Substitutions in a minibinder against a DUF559 domain-containing protein

The target was a DUF559 domain-containing protein from Erythrobacteraceae: MADPQTLLWQHLKDTPKGLQFVRDHEAGGFVLPLYCAEAHLAIEVDDDPFKPKNDSERERWQEQHRVDIMQVPPSHVLRNASEVAAAILDIAGRRKERFAKIG

The starting minibinder was: SPSRVILLPSPPREGDKIRVSERDLDIEVEIISRHRYPAEALVRFKNGIERSATAFKVGRNWYLAVVPPPQ

The predicted pose of the binder on its target:
Amino acid sequence: MADPQTLLWQHLKDTPKGLQFVRDHEAGGFVLPLYCAEAHLAIEVDDDPFKPKNDSERERWQEQHRVDIMQVPPSHVLRNASEVAAAILDIAGRRKERFAKIG
Amino acid sequence: SPSRVILLPSPPREGDKIRVSERDLDIEVEIISRHRYPAEALVRFKNGIERSATAFKVGRNWYLAVVPPPQ
């Protein structure tokens, strides 16, 4: 049985709706597990989304590159990965349009 | 039906009731729980149908993900 991140990746990997995600993107000494550059969006499948990460290097990189993290609990992915992916794609699509106007 | 996401006007707080009118959606959203992530909500459509929904944080914004009922 695939882990939740791999399951979610199956819904994101083939550039759905023109949104290109990559896995394990290396960014300034840390890794973004699922990342869409055009949407400025990374996805983390994480059991503890409220734990403060006192990581100023990561926060600085996110501010500099204007990237936001969306955290998704593993239980939601396991319950219905396609539904979670659909939400991600809608958010990413809105962000891609927004950032295209800026840039 | 595909999931729809709706940008919330402000961070959700338990007990908030929010009316959203976007194009073909006219819904009332009640935030049920905020102590867990994602936030839990109940959505009431104008035809009276109620659906559970979740709100996800993306940066400083919150998005409500809901599957609308068939027309």
């Amino acid at each position: 049985m695939a882990d939740p991140q791999t399951l979610l990746w199956q819904h994101l990997k083939d550039t759905p709706k023109g949104l290109q995600f990559v896995r394990d993107h290396e960014a300034g000494g840390f890794v973004l597990p699922l990342y869409c550059a055009e949407a400025h969006l990374a996805i983390e499948v994480d059991d503890d989304p409220f734990k403060p990460k006192n990581d100023s290097e990561r926060e600085r990189w996110q501010e500099q590159h204007r990237v936001d993290i969306m955290q998704v609990p593993p239980s939601h992915v396991l319950r219905n990965a396609s539904e979670v992916a659909a939400a991600i794609l809608d958010i990413a699509g809105r962000r891609k349009e927004r950032f295209a106007k800026i840039g | 039906s595909p999931s729809r996401v709706i940008l919330l006007p402000s961070p959700p707080r338990e007990g908030d009731k929010i009316r959203v009118s976007e194009r073909d959606l006219d819904i009332e959203v009640e935030i049920i729980s905020r102590h867990r992530y994602p936030a839990e909500a109940l959505v009431r459509f104008k035809n009276g149908i109620e659906r559970s929904a979740t709100a996800f944080k993306v940066g400083r914004n919150w998005y409500l993900a809901v599957v609308p009922p068939p027309q």

All structures and binding effects here were computed rather than measured, and may be mistaken.

Round 1 changed the binder's valine 5 to lysine, arginine 36 to methionine and glycine 59 to tyrosine, and the result ranked far worse. Val5 had rested against the target's Ala87, Asp90 and Ile91, while Gly59 had grazed the target and Arg36 had made no lasting contact. The variant could not be placed reliably. Lysine may have suited that partly nonpolar patch poorly, but the three effects could not be separated.

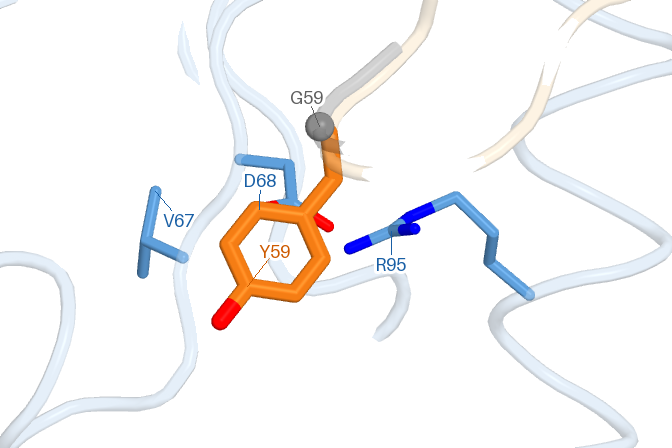
Glycine 59 to tyrosine, overlaid on the earlier pose near target Val67, Asp68 and Arg95, with the old residue gray, the new orange and the target's residues blue. Only one of the repeated predictions is pictured each time, with dashes for its possible hydrogen bonds; the text counts only contacts that most of the models share.

In round 2, valine 5 to tryptophan with tyrosine 63 to asparagine was predicted to be severely damaging. Both original residues had touched the target's Ile91, and no convincing binding arrangement emerged without them. Enlarging one while shrinking the other plausibly disrupted their shared packing.

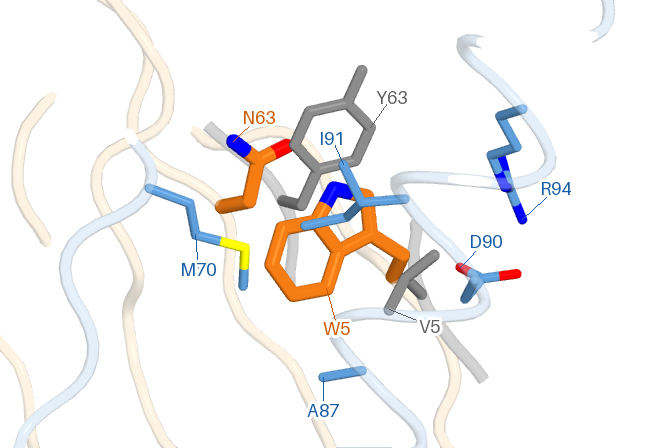
Valine 5 to tryptophan and tyrosine 63 to asparagine, beside target Ala87, Asp90 and Ile91.

Serine 3 to histidine, in round 3, was predicted to be tolerated. Serine had only brushed the target, whereas histidine lay against its Glu83. The binder's Glu40 gained a salt bridge to target Arg79, but its Tyr37 lost contact with target Gln71 and Pro73. These changes may have cancelled out, and the starting design remained the parent sequence.

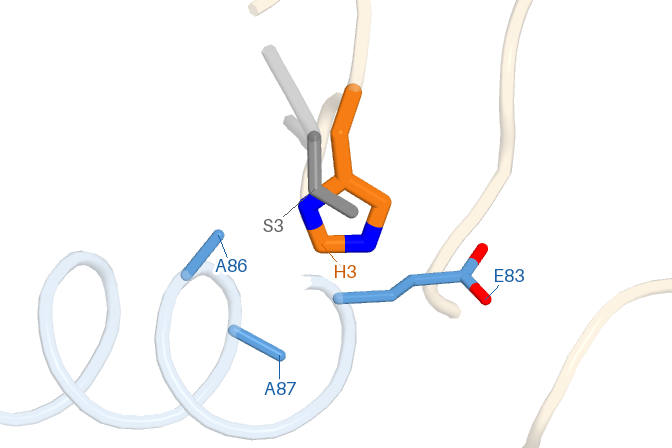
Serine 3 to histidine, near target Glu83, Ala86 and Ala87.

Round 4, arginine 36 to leucine, ranked about level with the parent sequence and was not kept. Arginine had no stable partner on the target and leucine only skimmed its Phe50, suggesting that this loop position contributed little.

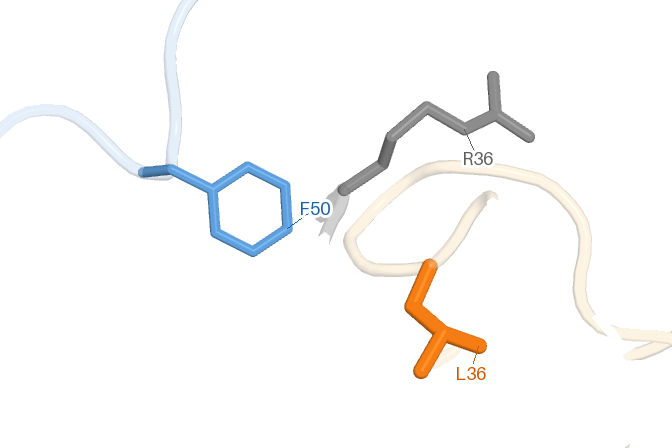
Arginine 36 to leucine, beside target Phe50.

Round 5 paired isoleucine 6 to tryptophan with glycine 59 to tyrosine and ranked far worse. Both original residues had been marginal to the interface, yet the variant had no dependable placement. Glycine allows backbone shapes that other residues resist, so replacing it may have strained the loop, though that substitution was never tested alone.

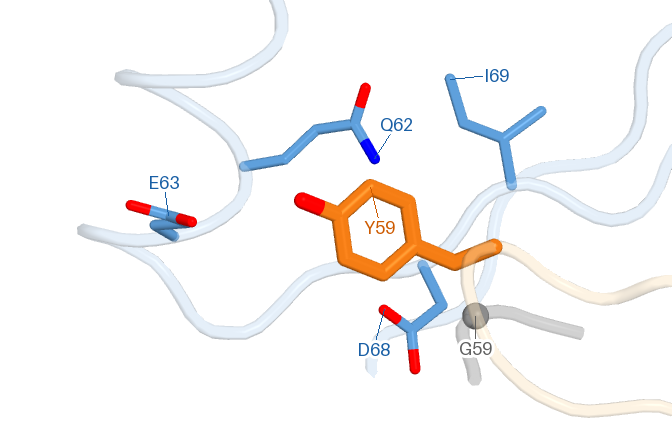
Glycine 59 to tyrosine, near target Gln62, Glu63, Asp68 and Ile69.

Serine 3 to isoleucine and valine 5 to arginine were together predicted to be damaging in round 6. Ile3 settled against the target's Ala86. Arg5 formed a salt bridge with target Asp90, but sat near the like-charged Arg94 and gave up valine's contacts with Ala87 and Ile91 on the same helix. The new ion pair apparently could not cover those costs.

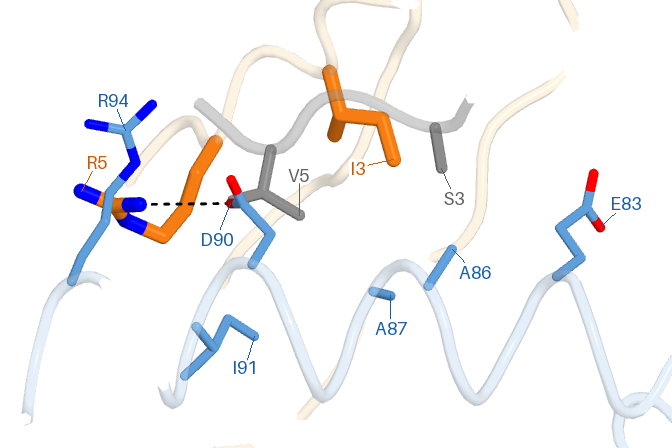
Valine 5 to arginine and serine 3 to isoleucine, with target Ala86, Asp90 and Arg94.

Round 7 combined serine 3 to valine, leucine 7 to glutamate and arginine 23 to lysine, and ranked far better. Val3 nestled against the target's Glu83 and Ala86, where serine had made only glancing contact. Leu7 had merely grazed target Arg94, but Glu7 formed a salt bridge with target Arg98, which also gained a hydrogen bond from the binder's Tyr63. Position 23 stayed out of the interface. The likely benefit was nonpolar packing at one end of the target helix and charge pairing at the other, although no substitution was isolated. All three entered the new parent sequence.

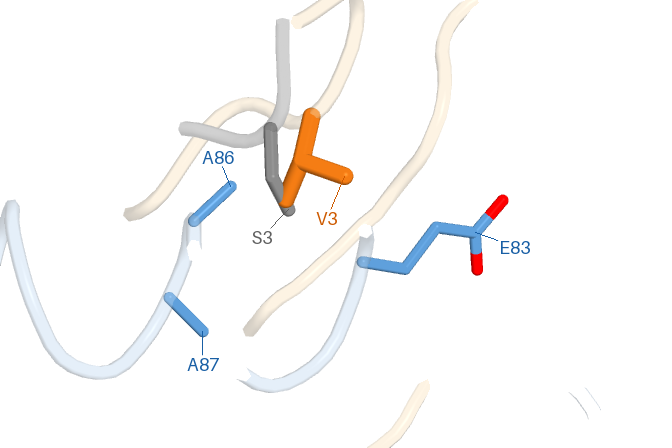
Serine 3 to valine, beside target Glu83, Ala86 and Ala87.

Round 8 tested valine 5 to asparagine alone, and it ranked worse. Asparagine added hydrogen bonds to the target's Asp90 and Ala87 backbone, but the binder's Glu7 lost its salt bridge. A polar amide must shed water to enter an interface, and the new bonds may not have repaid that cost.

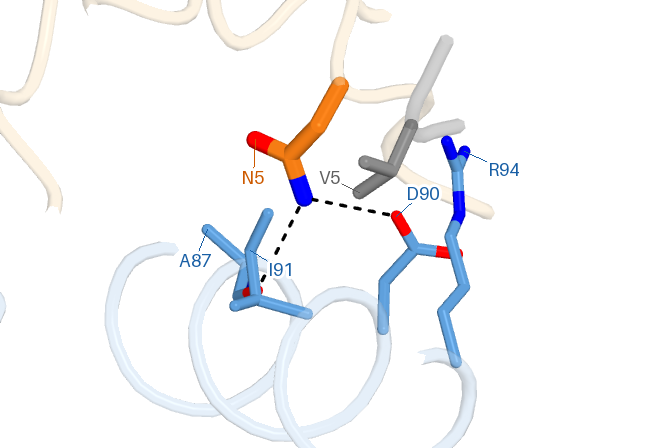
Valine 5 to asparagine, among target Ala87, Asp90, Ile91 and Arg94.

In round 9, valine 5 to asparagine returned with tyrosine 63 to threonine, a pair predicted to be strongly damaging. Thr63 still touched target Ile91 but lacked the hydrogen bond to target Arg98, and the Glu7 salt bridge was again absent. The steeper fall than with asparagine alone suggested that tyrosine's reach mattered.

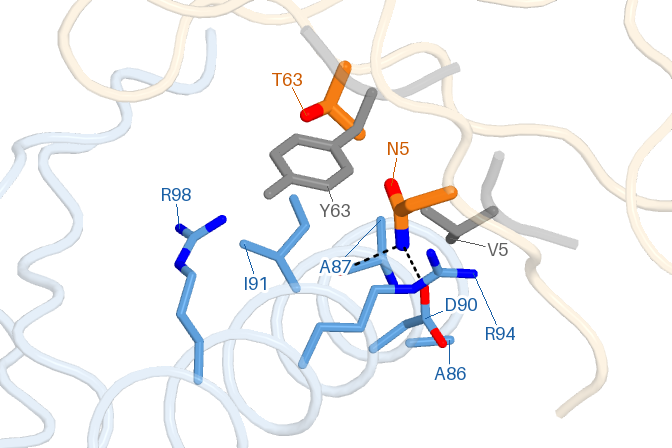
Valine 5 to asparagine and tyrosine 63 to threonine, with target Asp90, Ile91 and Arg98.

Valine 5 to aspartate, histidine 35 to tyrosine and tyrosine 37 to aspartate ranked worse in round 10. Asp5 put a negative charge beside the target's Asp90, probably an unfavorable pairing. Asp37 lost the contacts tyrosine had made with target Pro49, Phe50 and Gln71, while position 35 had no lasting contact in either form.

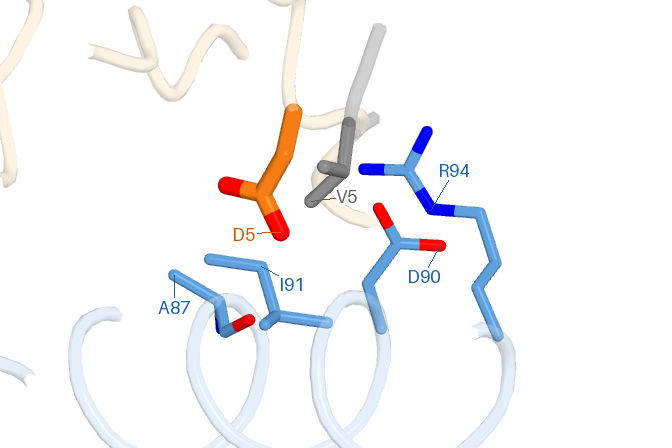
Valine 5 to aspartate, near target Ala87, Asp90, Ile91 and Arg94.

Round 11 reverted valine 3 to serine and glutamate 7 to leucine, which was predicted to be damaging. Packing at position 3 dwindled, and the target's Arg98 lost its bonds to the binder's positions 7 and 63. Since Lys23 remained, this supported a role for at least one of the other two substitutions from round 7.

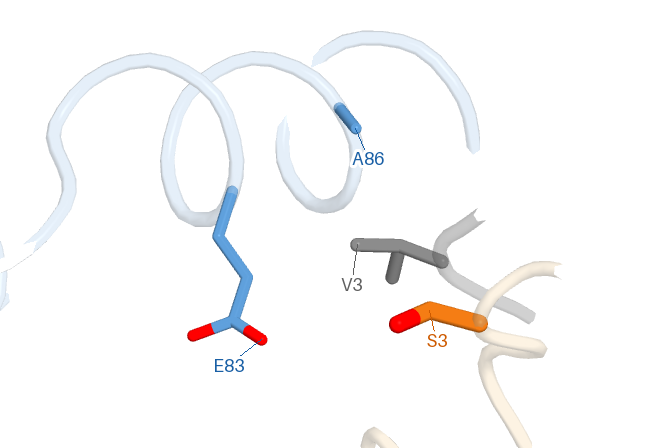
Valine 3 to serine, beside target Glu83 and Ala86.

Round 12 brought valine 3 to glutamate, tyrosine 37 to asparagine and arginine 60 to glycine, and the design ranked worse. Glu3 sat close to the target's Glu83, inviting repulsion. Asn37 hydrogen-bonded to target Gln71 but did not replace the aromatic ring's packing. Position 60 had no steady partner before or after, so contacts said nothing about its share.

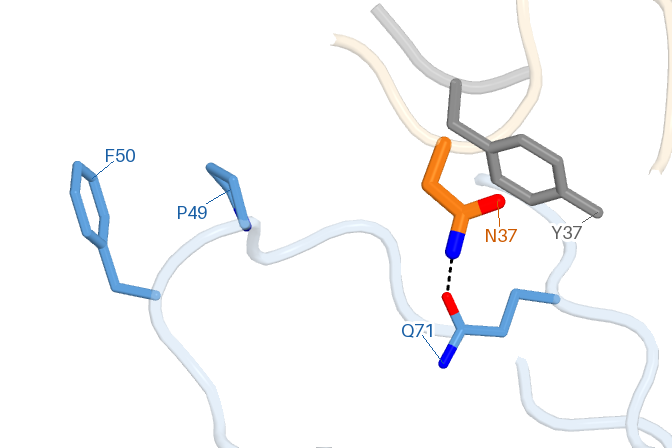
Tyrosine 37 to asparagine, near target Pro49, Phe50 and Gln71.

With valine 58 to arginine, round 13 ranked worse. Valine had lain against the target's Met70 and Arg95. The binder now adopted a different pose, with Arg58 paired to target Glu83, perhaps because the original site could not house a long, positively charged side chain.

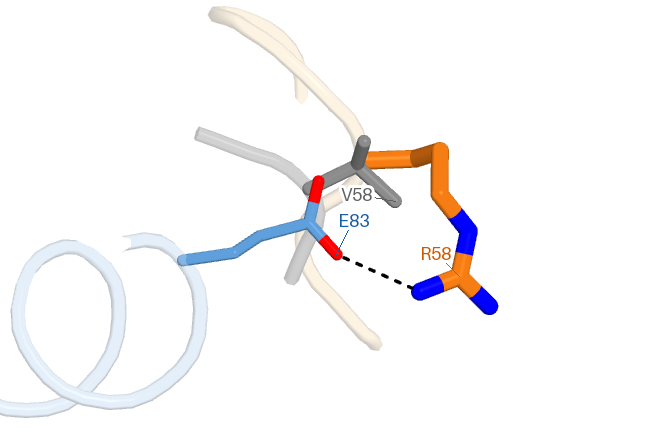
Valine 58 to arginine near target Glu83, with the old binder overlaid on the new pose.

In round 14, valine 5 to histidine, tyrosine 37 to phenylalanine and valine 67 to arginine were predicted to be highly damaging. The binder's Val5 and Tyr37 had both been seated in the interface, with its Val67 at the fringe. No trustworthy pose was found, leaving no new contacts to interpret and phenylalanine's own effect unknown.

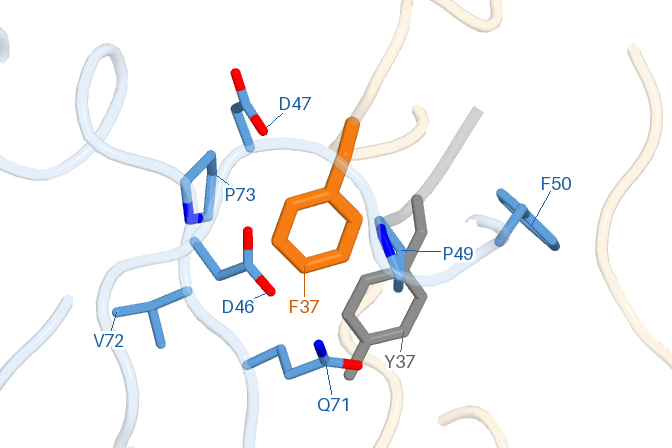
Tyrosine 37 to phenylalanine, with target Pro49, Phe50, Gln71 and Pro73.

Round 15 changed valine 58 to isoleucine and ranked far worse. Isoleucine still touched the target's Met70 and met its Ile91 in place of Arg95, while the binder's Tyr63 lost its hydrogen bond to target Arg98. Tight space would fit both substitutions at position 58, but these modest contact changes did not explain so large a drop.

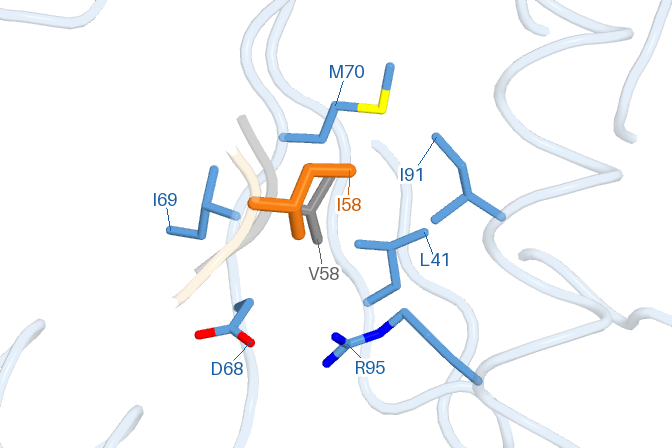
Valine 58 to isoleucine, among target Leu41, Met70, Ile91 and Arg95.

Threonine 54 to serine with phenylalanine 56 to tyrosine was predicted to be advantageous in round 16. Tyr56 preserved the ring's packing against the target's Met70 and Val72 and added a hydrogen bond to its His76. Position 54 only brushed that histidine either way. The new hydroxyl seemed the likelier cause, though it was not tested separately, and both substitutions joined the parent sequence.

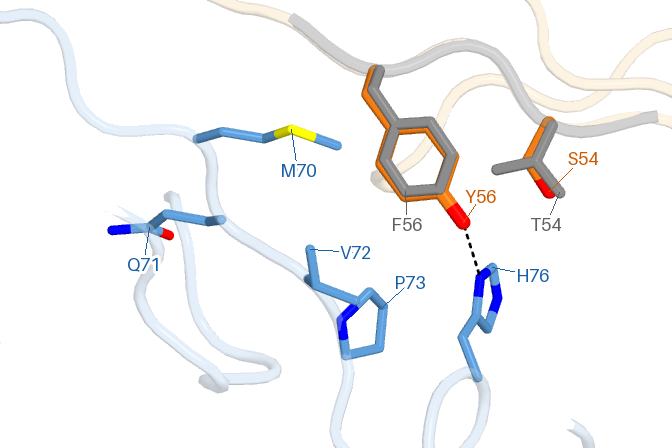
Phenylalanine 56 to tyrosine and threonine 54 to serine, near target Met70, Val72 and His76.

Round 17 made three substitutions, valine 5 to tryptophan, tyrosine 37 to serine and asparagine 61 to glutamine, and ranked far worse. The binder shifted, and Trp5 lacked valine's backbone hydrogen bond to target Arg94. Ser37 traded tyrosine's contacts for a hydrogen bond to the backbone of target Asp47, while Gln61 found no steady partner. Extra bulk at position 5 and a missing ring at 37 may both have unsettled the fit.

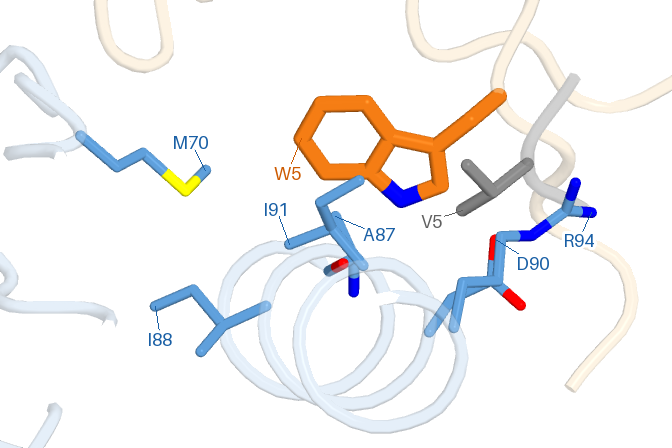
Valine 5 to tryptophan, beside target Ala87, Asp90, Ile91 and Arg94.

Proline 38 to histidine ranked better in round 18 and was kept. Like proline, histidine rested on the target's Pro73 and His76. Nearby, the binder's Glu40 gained a hydrogen bond to target His76 and its Tyr56 packed against the same residue, although its Tyr37 lost a hydrogen bond to the backbone of target Gln71. Removing proline's constraint from a strand may have let its neighbors settle more favorably.

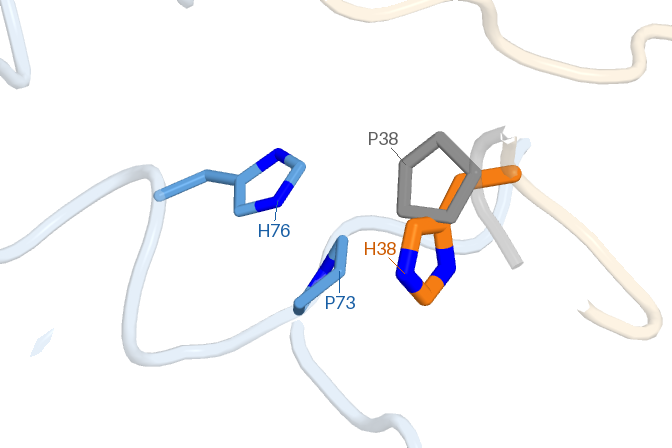
Proline 38 to histidine, beside target Pro73 and His76.

That design was the best overall and ranked far better than the start. It carried Val3, Glu7, Lys23, His38, Ser54 and Tyr56, and its interface was predicted with confidence: SPVRVIELPSPPREGDKIRVSEKDLDIEVEIISRHRYHAEALVRFKNGIERSASAYKVGRNWYLAVVPPPQ

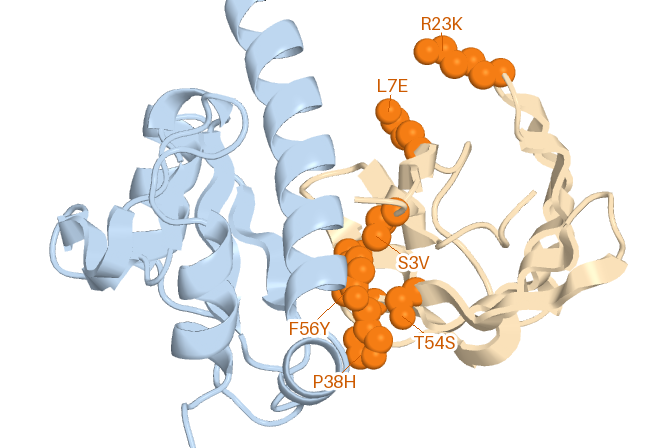
The whole final complex, with the target pale blue, the binder pale orange and side chains that differ from the start as orange spheres.

Along the target helix from Glu83 to Arg98, the predictions favored compact nonpolar residues followed by polar partners for arginine. The binder's Val3 covered target Glu83 and Ala86, with its Val67 also against Glu83. Its Val5 lay on target Ala87 and Asp90 while making a backbone hydrogen bond to Arg94. An acidic residue at binder position 7 and a tyrosine at 63 engaged target Arg98, with the tyrosine also resting on Ile91.

Around the target's Met70 to His76, the predictions favored rings and hydrogen-bonding groups. The binder's Tyr56 covered target Met70 and Val72, and joined its own His38 and Glu40 around target His76. Its Tyr37 ended up against target Lys53 and Gln71, and valine at binder position 58 fitted among target Met70, Ile91 and Arg95.

The predictions argued against enlarging the binder's Val58 or putting polar, charged or bulky residues at position 5, even where they offered a new hydrogen bond or salt bridge. With less certainty, because the substitutions came in groups, they also disfavored small polar replacements for Tyr37 or Tyr63, tyrosine in place of Gly59, and acidic side chains facing the target's Glu83 or Asp90.